Shaping a nanobody interface with the quinol monooxygenase YgiN

A helical methionine, flanked by other methionines, marks the site where this nanobody was modelled on its target, the quinol monooxygenase YgiN from Alphaproteobacteria. Nothing was measured in a laboratory: all structures and outcomes were computed.

Target sequence: MLILMGHITLAPSDVAEFLADTRDFVANTRKLDGCLFYSIAMDDQASGRVLTVERWKDQDALTAHTQRPEMAEVMGKWMGTIKMDIQKYDASNERDLTN

Starting nanobody: DVQLVESGGGLVQAGGSLRLSCAASGFTLTDYDVYWGRQAPGKGREWVSGILFGGSVIAYASSVKGRFTISRDNAKNTLYLQMNNLKPEDTALYYCARRERENNLFYEYWGQGTQVTVSS

Computed backbone of the complex, before any changes:
């Protein structure tokens, strides 16, 4: 299982448009078979910082997600504007919070 | 030492084509997100095209989509930009760059650039 988390930073004035432009992308991503968790959310407006957290079944699911035409469209619009600081981790032994 | 050296720029008439090259040394291109950017006189830098996420994403700015093609030759450690149907507004200093991750930080390295001038 893969966990991705970190920040996307851009000019504060662009954050609202970025979140609006990615709303459907996020919703569609959550429907993918190998997507276990996917969220892009405001962290700090003043610094233009957006939190992202993702969980993927495996690397094949993540790779298939990155190869979607929607990903190329989002990156084509936003890659010149955003700075991404996101790391990927292998995770195991998932259990309920109370265990 | 990390270096990026662009070449292939020049003067070309509108509707023409150019192929830019970016020779990388000191690192392996496939280990990084790599891209072409450009800067017209008196303007900010504009992202043009990139090969991202280990090569799984190839993306283009809307202004160049369908006219420009990014590619790489891993054996030569070289990034290319094929530019077709060039327009006067494509006139700029073109540079290649890489994004780097180190301990939650992004660093960008870029070359000196190669001038492209498109005459009407």
């Amino acid at each position: 299982m893969l966990i991705l988390m970190g920040h996307i930073t851009l000019a504060p004035s662009d954050v609202a448009e970025f979140l609006a432009d990615t709303r459907d992308f996020v919703a569609n991503t959550r429907k993918l078979d190998g997507c276990l968790f996917y969220s892009i959310a405001m962290d700090d407006q003043a610094s233009g910082r957006v939190l992202t957290v993702e969980r993927w079944k495996d690397q094949d699911a993540l790779t298939a997600h990155t190869q979607r035409p929607e990903m190329a469209e989002v990156m084509g619009k936003w890659m010149g504007t955003i700075k991404m600081d996101i790391q990927k981790y292998d995770a195991s032994n998932e259990r309920d919070l109370t265990n | 030492d990390v270096q990026l050296v662009e070449s292939g720029g020049g003067l070309v008439q509108a509707g023409g084509s150019l192929r830019l090259s970016c020779a990388a040394s000191g690192f392996t291109l496939t280990d990084y997100d790599v891209y072409w950017g450009r800067q017209a006189p008196g303007k900010g830098r504009e992202w043009v095209s990139g090969i991202l996420f280990g090569g799984s994403v190839i993306a283009y700015a809307s202004s160049v989509k369908g006219r420009f093609t990014i590619s790489r030759d891993n054996a030569k450690n070289t990034l290319y930009l094929q530019m077709n149907n060039l327009k006067p507004e494509d006139t700029a200093l073109y540079y290649c760059a890489r994004r780097e991750r180190e301990n939650n930080l992004f660093y960008e390295y870029w070359g000196q650039g190669t001038q492209v001038t498109v005459s009407s």

Residues are numbered sequentially along each chain, not by an antibody scheme. That methionine, target Met75, formed a nonpolar patch with Met71, Met79 and Met84. The binder covered it with Leu52, Phe53, Val57 and Ala59 from its CDR2 loop and Trp47 from its framework, while CDR3 reached the target strand carrying Lys83 and Asp85. Each variant changed the binder and was compared with the working design, the best so far, which at first was the starting nanobody.

Versus the working design, Leu52His + Phe53Val + Phe106Leu was predicted to bind far worse. Leu52 and Phe53 had covered the target's methionines, and Phe106 in CDR3 had rested on target Lys83, Met84 and Asp85. The variant could not be placed reliably, but adding a polar histidine and removing two phenyl rings plausibly spoiled the nonpolar fit.

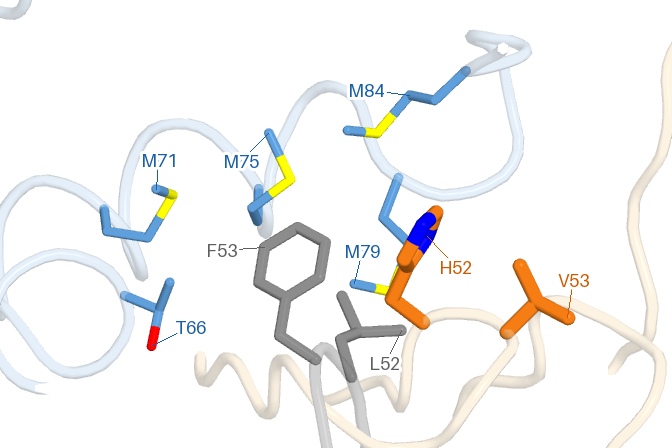
Leu52His and Phe53Val near target Met71, Met75, Met79 and Met84, with old side chains gray, new ones orange and target residues blue. Dashes in these pictures mark polar contacts in a single prediction; the text follows the consensus of the predictions, so the two can differ.

Given Leu52Phe + Phe53Tyr + Asn104Ser, predicted binding dropped. The first two positions had faced the methionine patch, and Asn104 in CDR3 had touched target Asp85. No dependable pose emerged, so crowding in CDR2 and a shorter reach in CDR3 were only possible explanations.

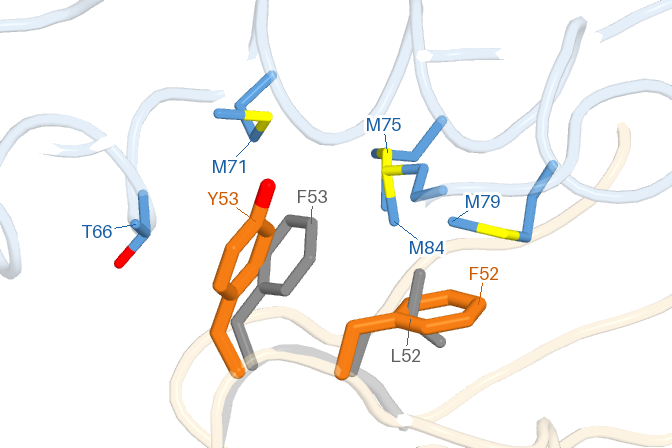
Leu52Phe and Phe53Tyr near target Met71, Met75, Met79 and Met84.

Val57Ala, set against the working design, was computed to be worse. The CDR2 valine had lain against target Thr66, Met71 and Met75. The new pose was uncertain, but this single change suggested that the two methyl groups missing from alanine had filled useful space.

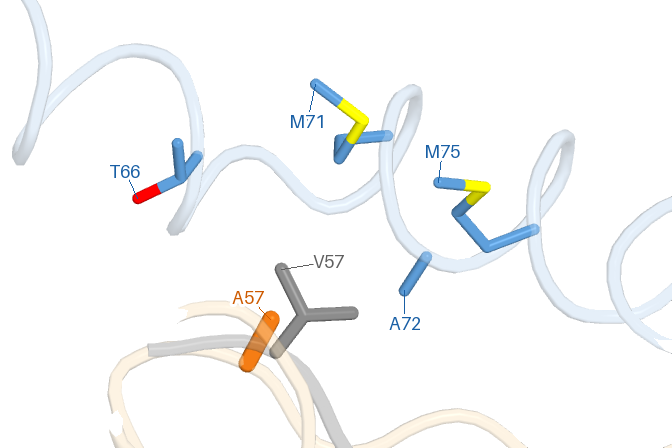
Val57Ala beside target Thr66, Met71, Ala72 and Met75.

For this binder, Ser56Thr was predicted to be roughly neutral. Threonine kept the CDR2 serine's hydrogen bond to target Thr66 and also touched target Gln67. The extra contact brought no evident gain, and the starting nanobody remained the working design.

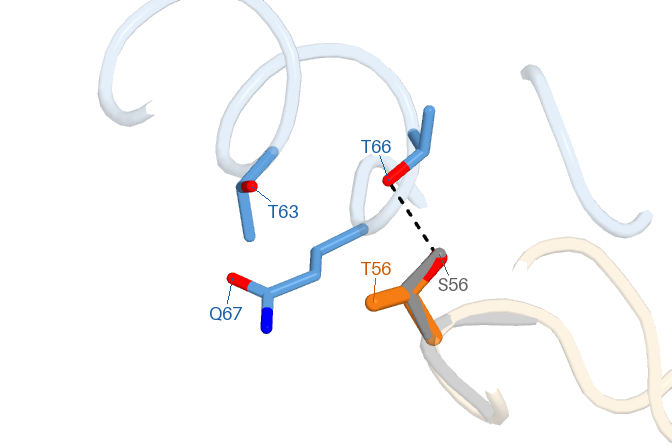
Ser56Thr beside target Thr63, Thr66 and Gln67.

With Gly54Asp + Phe106Tyr applied, modelled binding was greatly reduced. Gly54 in CDR2 had made no lasting contact, whereas Phe106 had lain along the target strand, and the variant had no trustworthy pose. Losing glycine's flexibility may have strained the loop, or the added charge or hydroxyl may have fitted poorly.

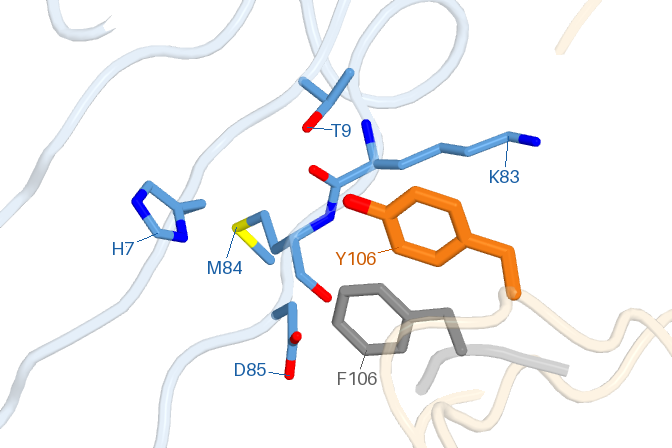
Phe106Tyr laid onto the earlier design's pose, near target Lys83, Met84 and Asp85.

Compared with the working design, Ser56Leu was predicted to bind better. Leucine gave up the hydrogen bond to target Thr66 and settled against Thr63, Thr66 and Gln67 on that helix. Covering the carbon atoms of these polar residues apparently outweighed both the lost bond and a lost contact between binder Val57 and target Met71. The change was carried forward.

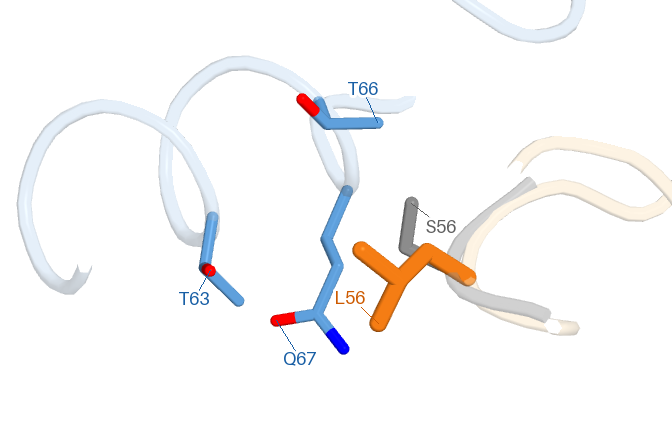
Ser56Leu beside target Thr63, Thr66 and Gln67.

Predicted binding fell steeply with Asp33Phe + Ala59Ile. Asp33 in CDR1 had only grazed target Met79, while Ala59 had sat against target Ala72 and Met75. The new side chains could not be located with confidence. An alanine so near a helix may leave little room for growth, though the phenylalanine could also have been responsible.

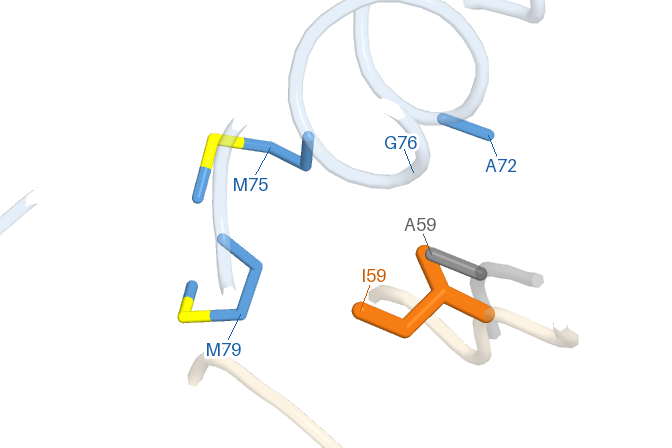
Ala59Ile beside target Ala72, Met75, Gly76 and Met79.

Leu52Tyr + Asn104Asp came out far worse than the working design in the prediction. Leu52 had contacted target Met75 and Met79, and Asn104 had by now only brushed target Asp85. No reliable pose was found, but tyrosine may have been too bulky, and the new aspartate may have repelled the target's.

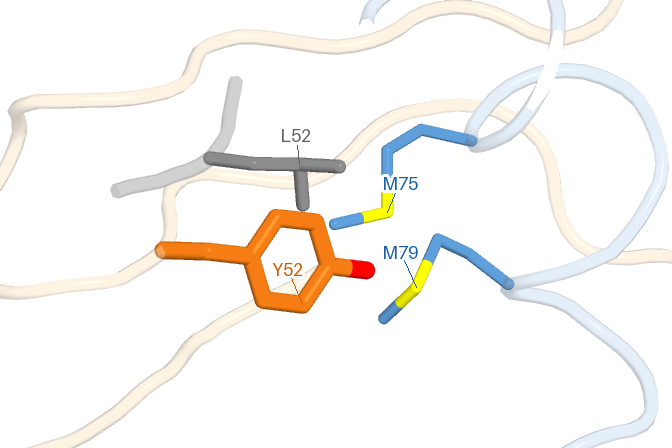
Leu52Tyr beside target Met75 and Met79.

For this binder, Leu56Asn + Ile58Lys + Arg99Val severely hindered predicted binding. Leu56 had covered the target helix around Thr66, and its CDR2 neighbour Ile58 had scarcely reached target Ala72. Arg99 in CDR3 had leaned on target Met79 and hydrogen-bonded to its backbone. Losing the leucine probably contributed, but with the pose unresolved, the cost could not be assigned.

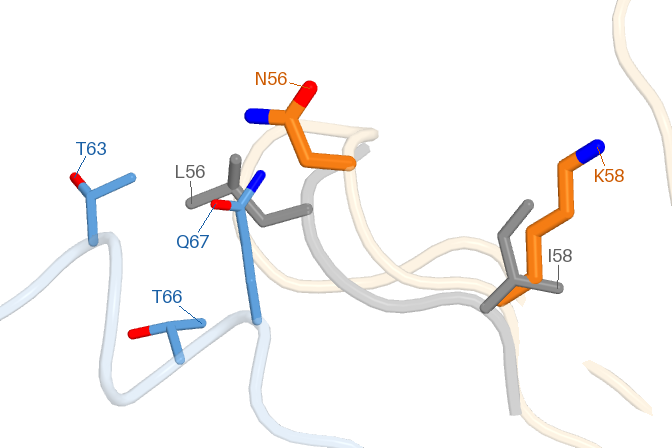
Leu56Asn and Ile58Lys laid onto the earlier design's pose, near target Thr63, Thr66 and Gln67.

With Phe53Gln + Arg101Phe + Asn104His applied, binding was expected to be much reduced. Phe53 had touched target Thr66, Met75 and Met84, and Arg101 in CDR3 had formed a salt bridge with target Asp85, which Asn104 just reached. The variant lacked a credible pose. A polar glutamine among the methionines was one plausible cause.

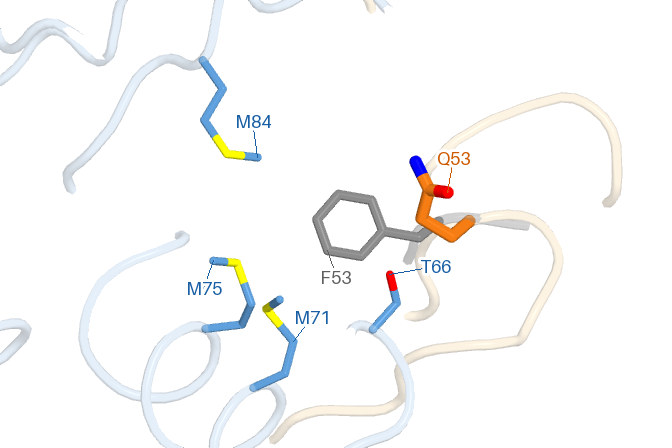
Phe53Gln laid onto the earlier design's pose, near target Thr66, Met71, Met75 and Met84.

Versus the working design, Arg101Met + Asn104His was predicted to bind far better. Met101 lost the salt bridge but stayed against target Asp85, while His104 turned a marginal contact with that aspartate into packing and a hydrogen bond. Exposed salt bridges often contribute little, so the exchange may have been favorable, although neither change was tested alone. Both were kept. The result also pointed to Gln53 or Phe101 as the previous variant's liability.

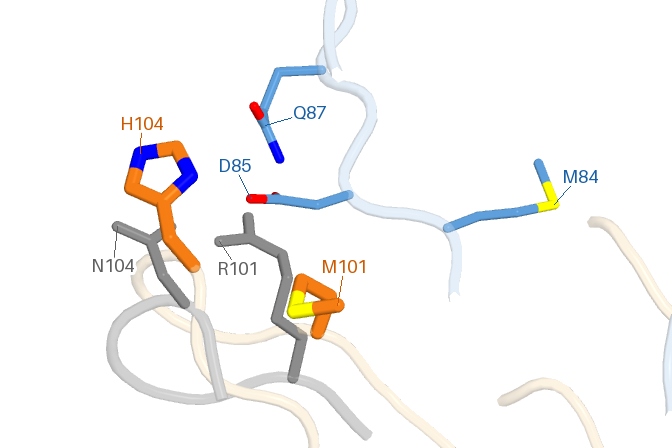
Arg101Met and Asn104His beside target Met84, Asp85 and Gln87.

Given Leu52Ile + Arg99Glu + Glu102Arg, predicted binding rose. Ile52 retained leucine's contacts with target Met75 and Met79. In CDR3, Glu99 lost arginine's hydrogen bonds to the target backbone at Met79 and Ile82 and merely skimmed Met79, while position 102 made no stable contact before or after. These contacts did not explain the gain. All three changes entered the working design.

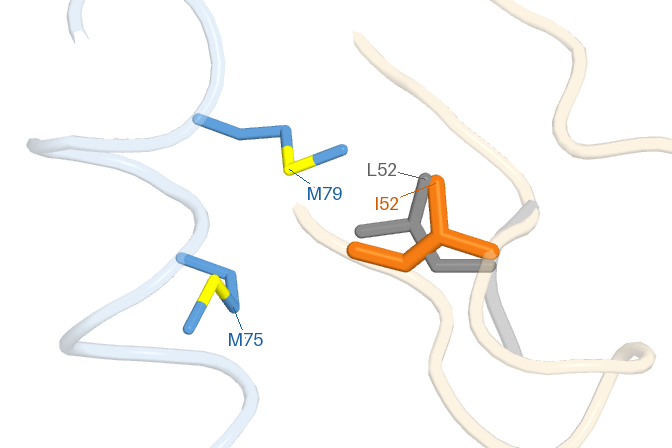
Leu52Ile beside target Met75 and Met79.

Asp31Thr + Phe53Leu + His104Tyr, set against this working design, was computed to be far worse. Position 31 in CDR1 had no steady contact in either form. Leu53 still touched target Thr66 and Met71 but no longer Met75 or Met84, and Tyr104 lost the hydrogen bond to target Asp85, hardly meeting it. Binder Trp47 and Ala59 also parted from target Gly76 and Ala72, respectively, suggesting a general loosening.

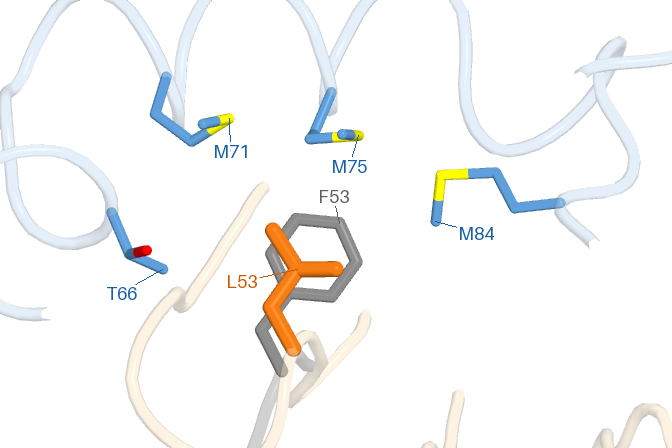
Phe53Leu near target Thr66, Met71, Met75 and Met84.

For this binder, Phe53Tyr alone was predicted to hinder binding. Both rings contacted target Thr66, Met71, Met75 and Met84, so no lost partner accounted for the drop. The added hydroxyl probably paid a price for leaving water to enter largely nonpolar surroundings.

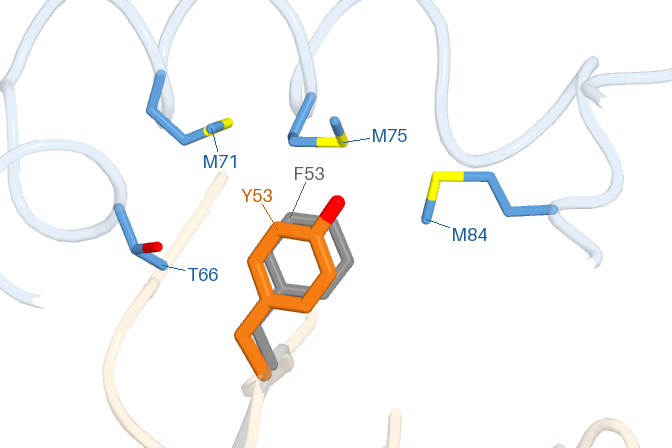
Phe53Tyr near target Thr66, Met71, Met75 and Met84.

With Leu56His + Ile58His + Phe106Tyr applied, modelled binding was reduced. His56 gained a hydrogen bond to target Gln67 but lost contact with Thr66, and position 58 stayed at the fringe of target Ala72. Tyr106 kept target Lys83 but lost Met84, and binder Ala59 drew away from target Ala72. The new bond seemingly could not repay the lost packing.

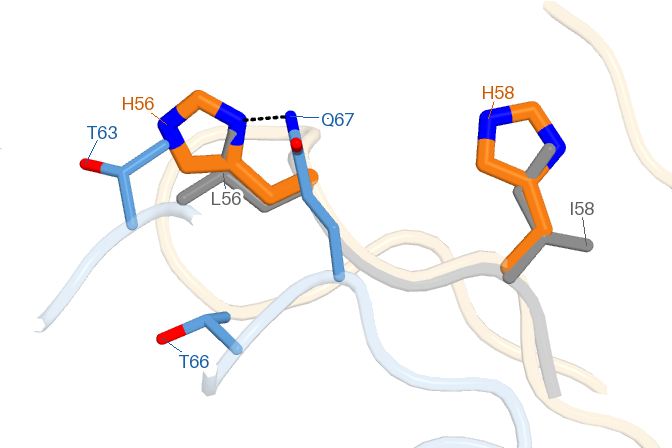
Leu56His and Ile58His shown with target Thr63, Thr66 and Gln67.

Relative to the working design, Val57Phe + Ala59Leu + His104Ser was predicted to bind far worse. Val57 had fitted against target Thr66 and Ala72, Ala59 against target Ala72 and Met75, and His104 had bonded to target Asp85. No convincing pose resulted. The larger CDR2 residues may have pushed the loop away, and serine may have fallen short of the aspartate.

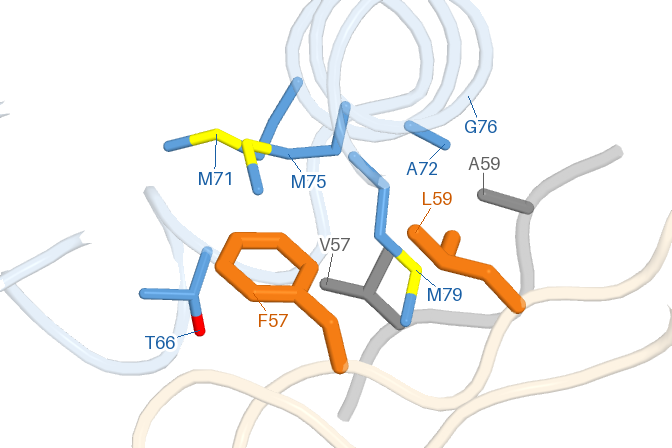
Val57Phe and Ala59Leu near target Thr66, Ala72, Met75 and Met79.

Given Leu56Ile + Ile58Leu + Met101Leu, predicted binding dropped sharply. Leu56 had rested on target Thr63, Thr66 and Gln67, Ile58 had grazed target Ala72, and Met101 had lain on target Asp85. The variant's placement was uncertain. All three changes preserved nonpolar character, so shape may have mattered, since isoleucine branches nearer the backbone than leucine, and leucine is less pliable than methionine.

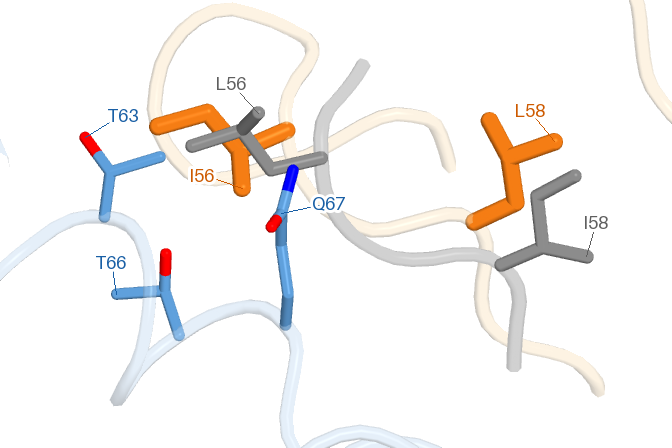
Leu56Ile and Ile58Leu shown with target Thr63, Thr66 and Gln67.

Asp33Leu was computed to be worse than the working design. The CDR1 aspartate had hardly reached target Met79, whereas leucine packed against it, so the contacts did not explain the loss. The aspartate may have served some role within the binder itself.

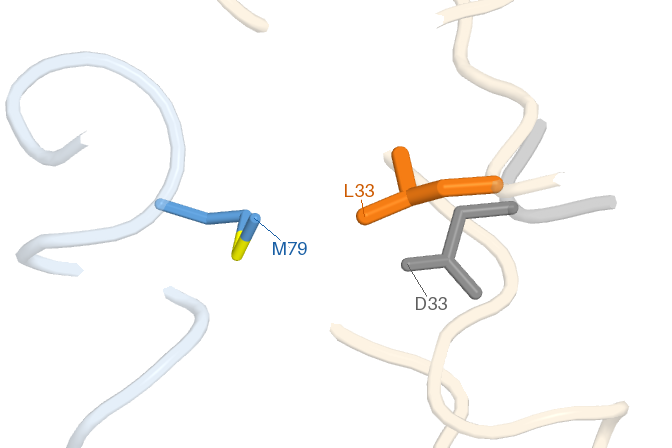
Asp33Leu beside target Met79.

The best design overall carried Leu52Ile + Ser56Leu + Arg99Glu + Arg101Met + Glu102Arg + Asn104His. Its interface was modelled with confidence, and it was predicted to bind far better than the starting nanobody.

Final nanobody: DVQLVESGGGLVQAGGSLRLSCAASGFTLTDYDVYWGRQAPGKGREWVSGIIFGGLVIAYASSVKGRFTISRDNAKNTLYLQMNNLKPEDTALYYCAREEMRNHLFYEYWGQGTQVTVSS

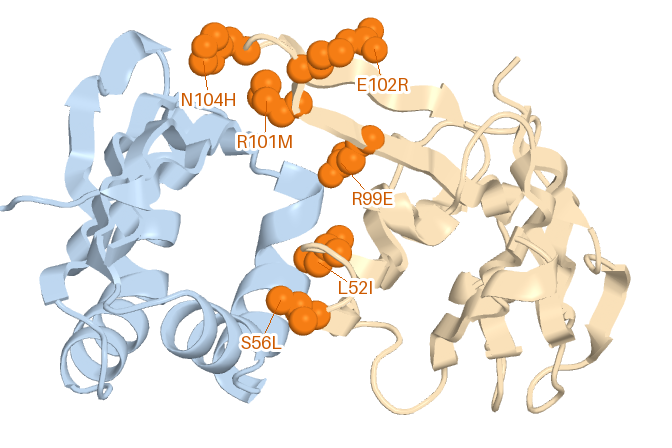
The whole final complex, with the target pale blue, the binder pale orange and the side chains that differ from the start as orange spheres.

The predictions favored a closely fitted, nonpolar CDR2 over the target's methionines and adjoining helix. That meant isoleucine or leucine at binder position 52, phenylalanine at 53, leucine at 56, valine at 57 and alanine at 59, with single changes supporting the choices at 53, 56 and 57. Framework Trp47, never varied, covered target Gly76, Met79 and Gly80. Along the strand, they favored binder Met101 together with a hydrogen-bonding His104 at target Asp85, and binder Phe106 over target Lys83 and Met84.

The predictions disfavored adding a hydroxyl to the binder's ring at 53, trimming 57 to alanine and placing leucine at 33. Less certainly, because the changes came in groups, they argued against rings at 52, smaller residues at 53, extra bulk at 57 or 59, an acid at 104 and replacement of Phe106. Nonpolar side chains of suitable shape appeared to count for more at this site than added bulk or a salt bridge.